The target is a peptidoglycan/xylan/chitin deacetylase of the PgdA/CDA1 family, from unclassified Lachnospiraceae.

Target sequence: MKKLFLTFDDGPSAEYTMELLNLLDEAGIKATFFVVGEFAKAHPELVEEEIKRGHEVCLHANRHISSWLMTRKTYTEDMDAALKTLEGLGIRPHYYRPPWGMTRRFSRYEAGKRKMHLIKWDVMAEDWRAHTTPAEICRKILDRSFPGAVICLHDGRGRNNAPSRTIEALRTAIPTLLERGYTFETL

Starting minibinder: QSLLDKFNDFFDTDNGKEFDKSLNKLRKEGKLTEESAQKALDKIIEKVDPETAELLKKFPIKPIFQ

A model of the two together, with the target as the first chain:
Amino acid sequence: MKKLFLTFDDGPSAEYTMELLNLLDEAGIKATFFVVGEFAKAHPELVEEEIKRGHEVCLHANRHISSWLMTRKTYTEDMDAALKTLEGLGIRPHYYRPPWGMTRRFSRYEAGKRKMHLIKWDVMAEDWRAHTTPAEICRKILDRSFPGAVICLHDGRGRNNAPSRTIEALRTAIPTLLERGYTFETL
Amino acid sequence: QSLLDKFNDFFDTDNGKEFDKSLNKLRKEGKLTEESAQKALDKIIEKVDPETAELLKKFPIKPIFQ
């Protein structure tokens, strides 16, 4: 079986996450959501919906801020604040993806102490950009995917309603990858 | 090695530690902005070898303040 790991950063969002969840249900696939702690705190019902629908929930910091602007102390305080929010929802995340993919020498160690693996991506479609098109996003997904690839997309933040274009791209990309013999699994 | 990986590694160098100290000082003084961070980086760029200077000119100051 050729496995793909579809993942979404920067959610949950009131504007986009529910539409994305409905798309994933219609396609019959599961994904992994790297939620921002403060957004999860603002929209706990959306995180609960992700879990109820069989998706995995993982951590994307508490605030979407680069660790390059943090001390070790503020980094761990940020991580612990987000973990407290998710634990309050009954979630123990297994993966941490750092905002912007930016790390410090202590990043992997501090995630590991909290029983999370720090992970980046294999496929970055740059779907957060203001002027990227659904066709461009779709082509990047289709051309760059390979068995076992971790695909990084976004269901929150971004510029110029970017997640709407991500969702539109997936309407073509997901069926095409399924036809190529891929399966979509949680991490 | 990707550009992101080079910048992640930069913070372990002597120049990266100096940059980090400058950012922390600016933050403690309430003066940390995109402009002040760029000025701190520029001071390092002026004193390193040309190859390192060219790498650091690509450092993504603007994105980290978004």

All structures and binding effects described here are inferred by computation, not observed in experiments.

The first step puts aspartate in place of the binder's Leu4, and predicted affinity is lower. From helix 1, the leucine rests against the target's Trp68 and Gly101, whereas the variant cannot be placed reliably. A carboxylate is probably costly to strip of water beside an indole ring. The starting design remains the incumbent.

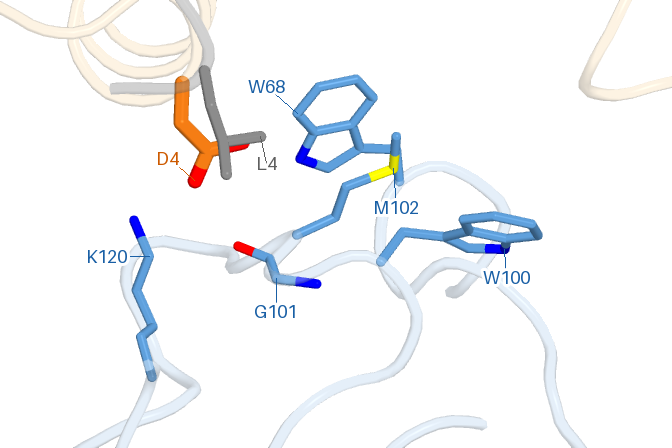
Aspartate (orange) in place of Leu4 (gray), overlaid on the earlier pose, with target residues including Trp68 and Gly101 in blue. In every panel, a dashed line is a polar contact in that particular model; some don't hold up in repeat predictions, and the text doesn't count them.

Isoleucine in place of Phe7, with leucine in place of Asp12, brings a large predicted loss. The original residues meet the target's Trp68 and Arg105, respectively, and the variant's binding mode is uncertain. Losing either the aromatic contact or the acid beside an arginine could be responsible.

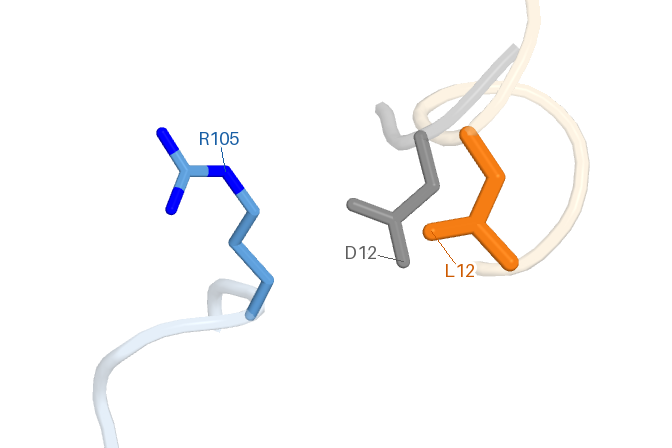
Leucine in place of Asp12, overlaid on the earlier pose near target Arg105.

Glutamate in place of Asp5 and lysine in place of Pro63 are together predicted to be strongly advantageous. Position 5 gives up its salt bridge to target Lys120. In helix 5, the lysine lies against target Trp100, which proline only grazes, and binder Leu4 gains contact with target Met102. Lysine's long, positively tipped chain suits an indole, although neither swap can be credited alone. Both enter the incumbent.

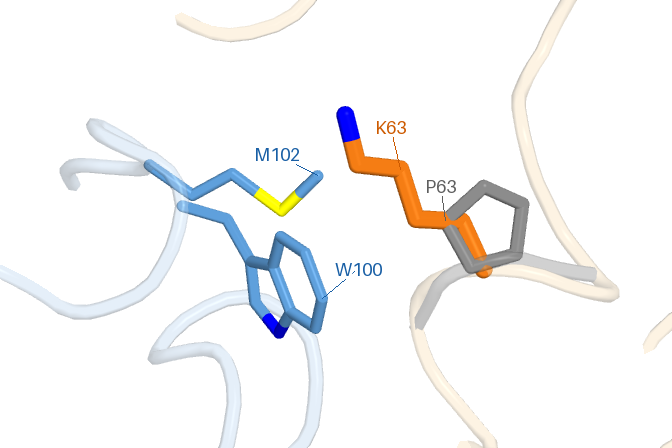
Lysine in place of Pro63, with target Trp100 and Met102.

With leucine in place of Asp12 and methionine in place of Ile64, predicted affinity is far lower. Asp12 only brushes target Arg105 in the incumbent, but Ile64 nestles among the target's Ser66, Trp68, Leu69 and Met102. No dependable pose emerges. Flexible methionine may fill that niche poorly, though the leucine could also be to blame.

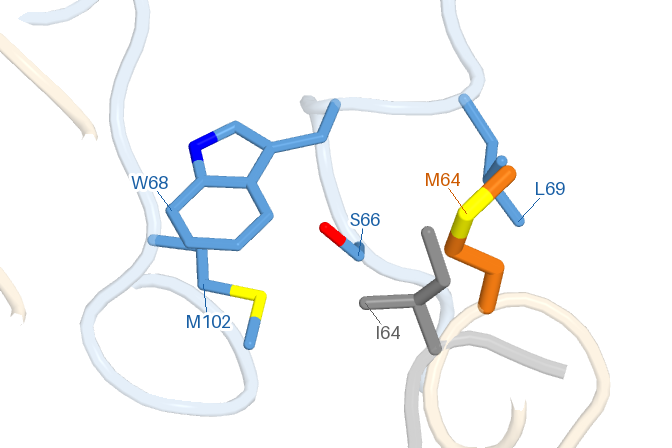
Methionine in place of Ile64, overlaid on the earlier pose among target Ser66, Trp68, Leu69 and Met102.

Arginine in place of Asp20 and lysine in place of Arg27, both in helix 2, give a predicted loss. Arg20 reaches the target's Leu69 and Met70, but sets a positive charge beside Arg104, formerly its position's salt-bridge partner. Lys27 drops the hydrogen bond to the target's Leu69 backbone. Binder Asp12 now pairs with Arg104, apparently without offsetting the repulsion and lost contacts.

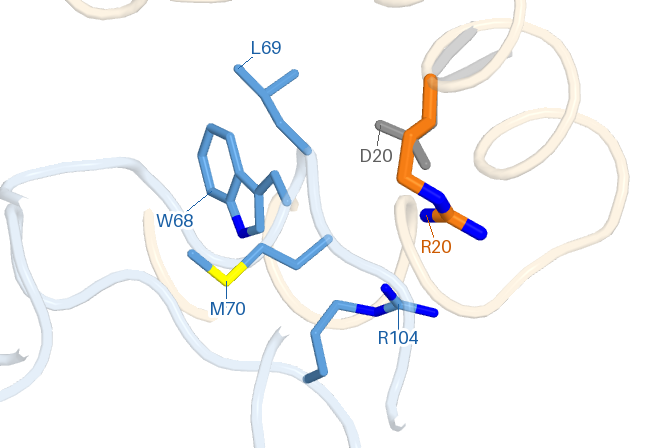
Arginine in place of Asp20 near target Leu69, Met70 and Arg104, with the old binder overlaid on the new pose.

Isoleucine in place of Arg27 is predicted to be severely damaging. It touches the target's Leu69 and Met70, but its side chain cannot hydrogen-bond to the Leu69 backbone, and binder Asn8 loses its packing against target Trp68. In this setting, the polar link seems worth more than the added nonpolar contact.

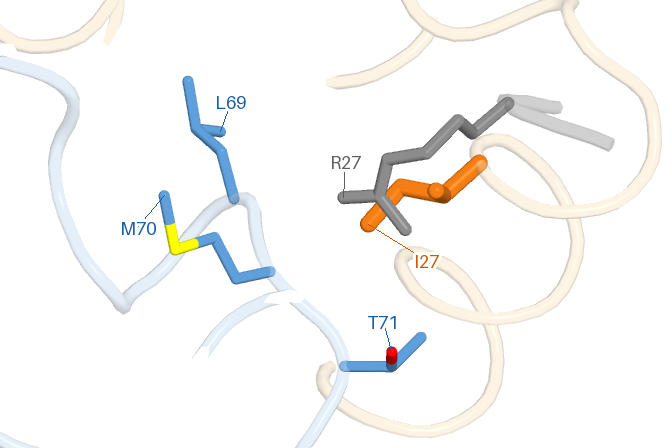
Isoleucine in place of Arg27, with target Leu69, Met70 and Thr71.

Glutamine in place of Asn8 produces a large predicted loss. The asparagine, in helix 1, hydrogen-bonds to the target's Trp68 and Thr103 and to its backbone at Gly101 and Thr103. The variant has no trustworthy placement, plausibly because an extra methylene pushes the amide out of register with these partners.

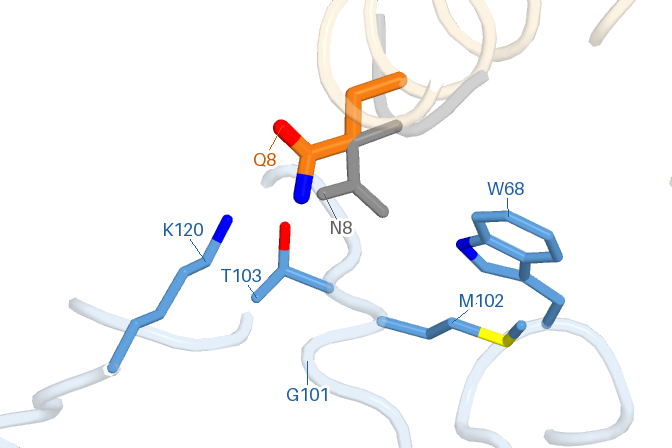
Glutamine in place of Asn8, overlaid on the earlier pose beside target Trp68, Gly101 and Thr103.

Tryptophan in place of Phe11 and histidine in place of the loop residue Phe59 leave predicted affinity much lower. Both new rings still meet target Trp68, and position 11 keeps target Arg104, but binder Leu4 and Asn8 lose packing against the target's Met102 and Trp68, respectively. Altered ring size or polarity may disturb the surrounding fit.

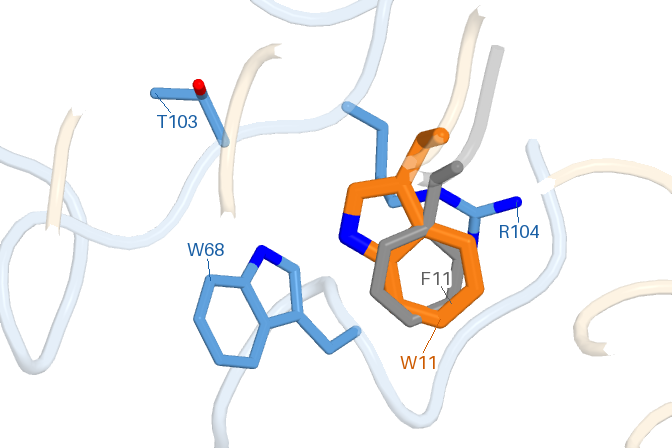
Tryptophan in place of Phe11, with target Trp68 and Arg104.

The next step, tyrosine in place of Phe7 with glutamate in place of Phe65, is predicted to be highly damaging. The phenylalanines cover the target's Trp68 and Leu69, respectively, and their replacements cannot be located with confidence. Both swaps bring polar groups to a nonpolar surface, and either might weaken the packing.

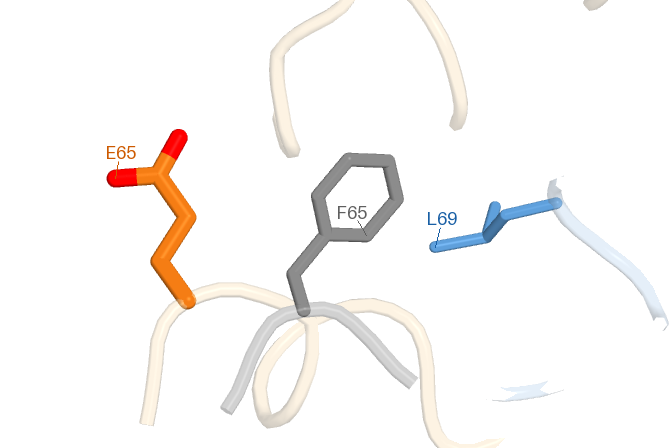
Glutamate in place of Phe65, overlaid on the earlier pose beside target Leu69.

Serine in place of Asn24, in helix 2, sharply lowers predicted affinity. Asparagine skims the target's Met70 and Thr71, and serine skims only Thr71. These faint contacts do not explain so large an effect.

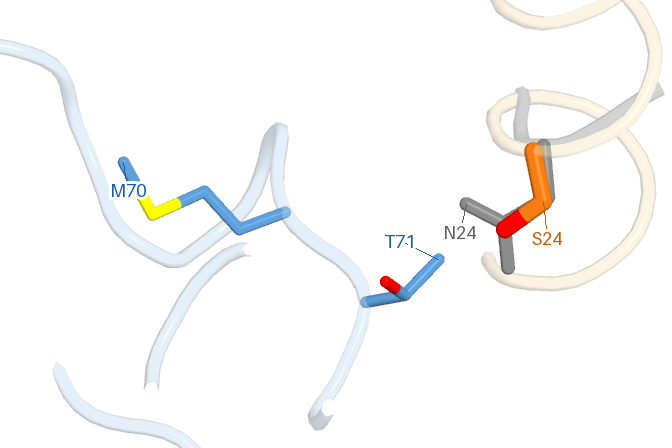
Serine in place of Asn24, with target Met70 and Thr71.

Asparagine in place of Asp12, combined with threonine in place of Ile64, causes a large predicted loss. The variant's contacts are uncertain. Threonine keeps isoleucine's branching but offers less hydrocarbon to the target's Trp68, Leu69 and Met102, while asparagine removes a charge near target Arg105. Their effects cannot be separated.

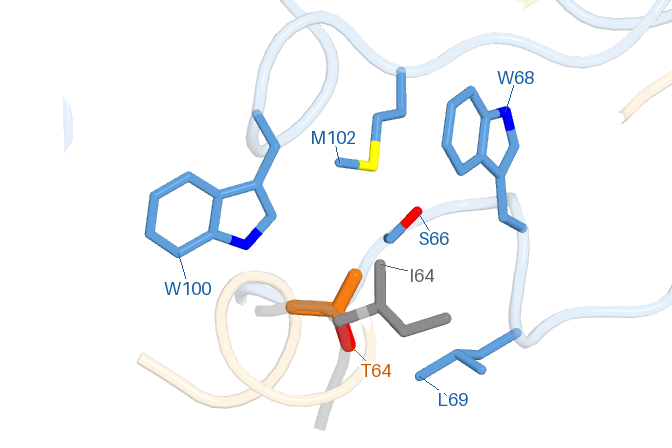
Threonine in place of Ile64, with target Ser66, Trp68, Leu69 and Met102.

With tyrosine in place of both Phe7 and Phe11, predicted affinity is far lower. Both original rings lie against target Trp68, and the variant finds no convincing pose. The added hydroxyls may lack room or hydrogen-bond partners there.

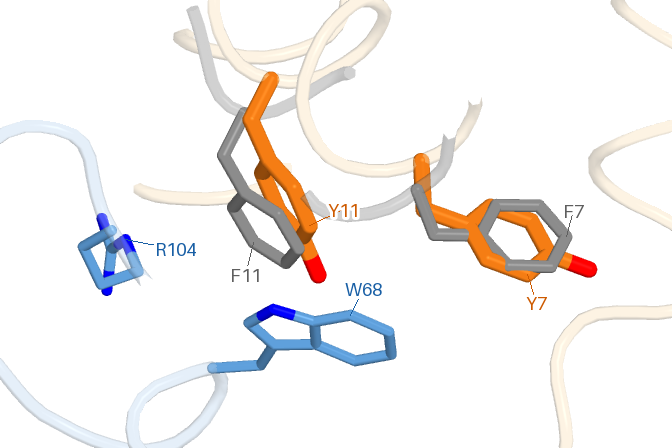
Tyrosines in place of Phe7 and Phe11, overlaid on the earlier pose near target Trp68 and Arg104.

Methionine in place of Phe7 and lysine in place of Asn8 are predicted to be very damaging. This step removes both a ring from target Trp68 and the compact amide bonded to Trp68 and Thr103. No reliable complex results, and flexible chains presumably imitate these groups poorly.

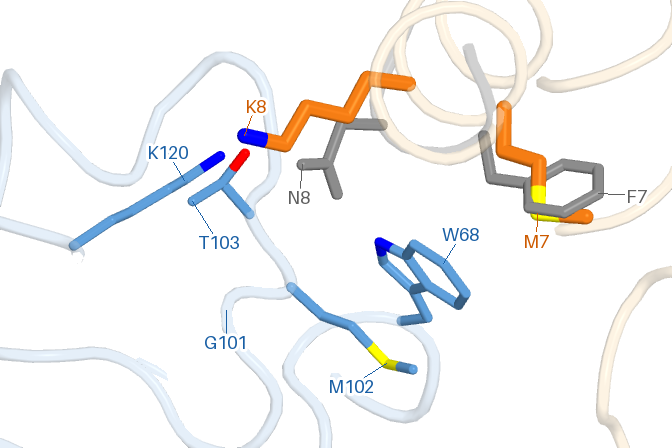
Methionine in place of Phe7 and lysine in place of Asn8, overlaid on the earlier pose near target Trp68 and Thr103.

Glutamate in place of Lys28 is predicted to be tolerated, with essentially no change. Neither side chain steadily engages the target from this helix 2 position, which may explain the indifference to charge reversal. The incumbent keeps its lysine.

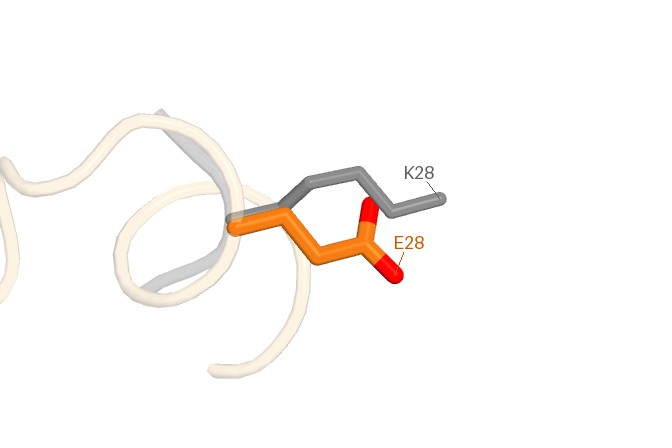
Glutamate in place of Lys28, with no target residue near enough to draw.

Leucine in place of both Phe7 and Gln66 yields a large predicted loss. Leu7 still meets target Trp68. The terminal Leu66 settles against target Trp100, which glutamine only grazes, and its backbone hydrogen-bonds to target Arg157. Suspicion therefore falls on the missing ring at position 7, though that swap is not isolated.

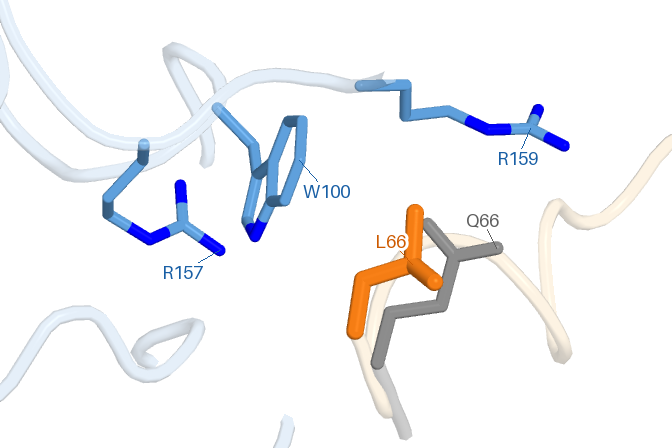
Leucine in place of Gln66, with target Trp100, Arg157 and Arg159.

Valine in place of Asp20, with serine in place of Val48, gives a predicted gain. Position 20 trades its salt bridge with target Arg104 for nonpolar contact with Met70, while loop position 48 has no lasting target contact before or after. Binder Asn8 gives up its hydrogen bond to target Trp68 and gains one to the Arg105 backbone, and binder Leu4 leaves Gly101 and Met102. Valine may encourage this rearrangement, but an indirect effect of serine is possible. Both swaps are carried forward.

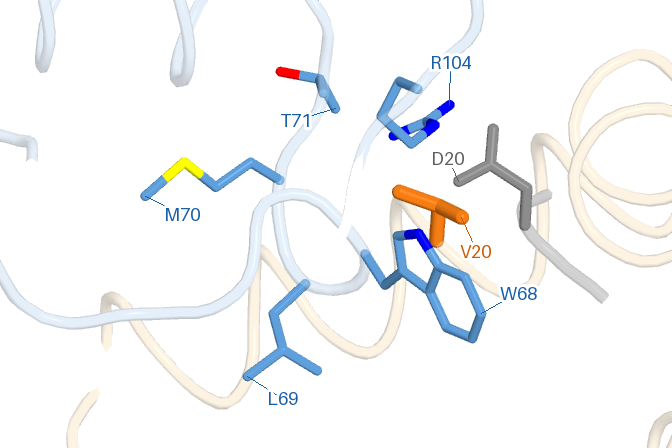
Valine in place of Asp20, with target Met70, Thr71 and Arg104.

Isoleucine in place of Arg27, tried on this incumbent, is predicted to be advantageous. Here the arginine already lacks its hydrogen bond to target Leu69 and sits near the like charge of target Arg63. Isoleucine removes that charge, keeps contact with target Ile65 and adds Leu69, while binder Asn24 gains hydrogen bonds to the target backbone at Leu69 and Thr71. The reversal of the earlier outcome probably reflects the changed role of the arginine being replaced. The swap is kept.

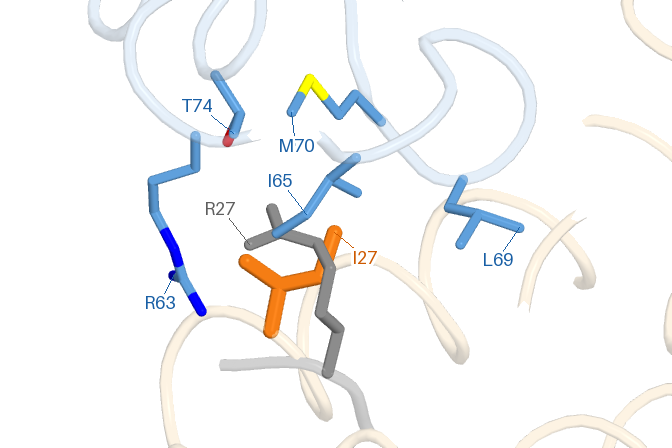
Isoleucine in place of Arg27, with target Arg63, Ile65 and Leu69.

The best design overall carries Glu5, Val20, Ile27, Ser48 and Lys63. Its interface is modelled with confidence, and its predicted affinity is far higher than that of the starting design.

Final sequence: QSLLEKFNDFFDTDNGKEFVKSLNKLIKEGKLTEESAQKALDKIIEKSDPETAELLKKFPIKKIFQ

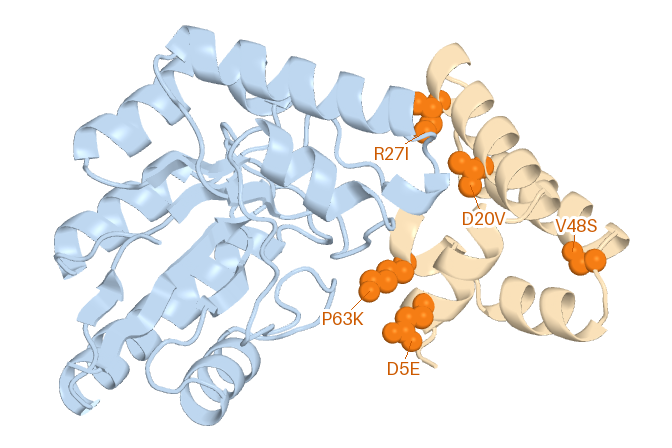
The final complex, with the target pale blue, the binder pale orange and side chains that differ from the start as orange spheres.

The predictions favor a binder that encloses the target's Trp68 and Leu69 in nonpolar side chains: leucine at 4, phenylalanine at 7, 11 and 59, and isoleucine at 64. They also favor asparagine at 8 and 24, both hydrogen-bonded to the target backbone in the final model. Binder Lys63 against target Trp100 and Val20 against target Met70 belong to favorable pairs of swaps, and isoleucine suits position 27 once arginine there has lost its backbone bond. In the final model, salt bridges join binder Asp9 and Asp12 to target Arg105, and binder Lys28 to target Glu77.

The predictions argue against lengthening Asn8, shortening Asn24 or putting an acid at 4. On the less certain evidence of paired swaps, they also discourage replacing the phenylalanines or Ile64, neutralizing Asp12, and placing a positive charge beside the target's Arg104.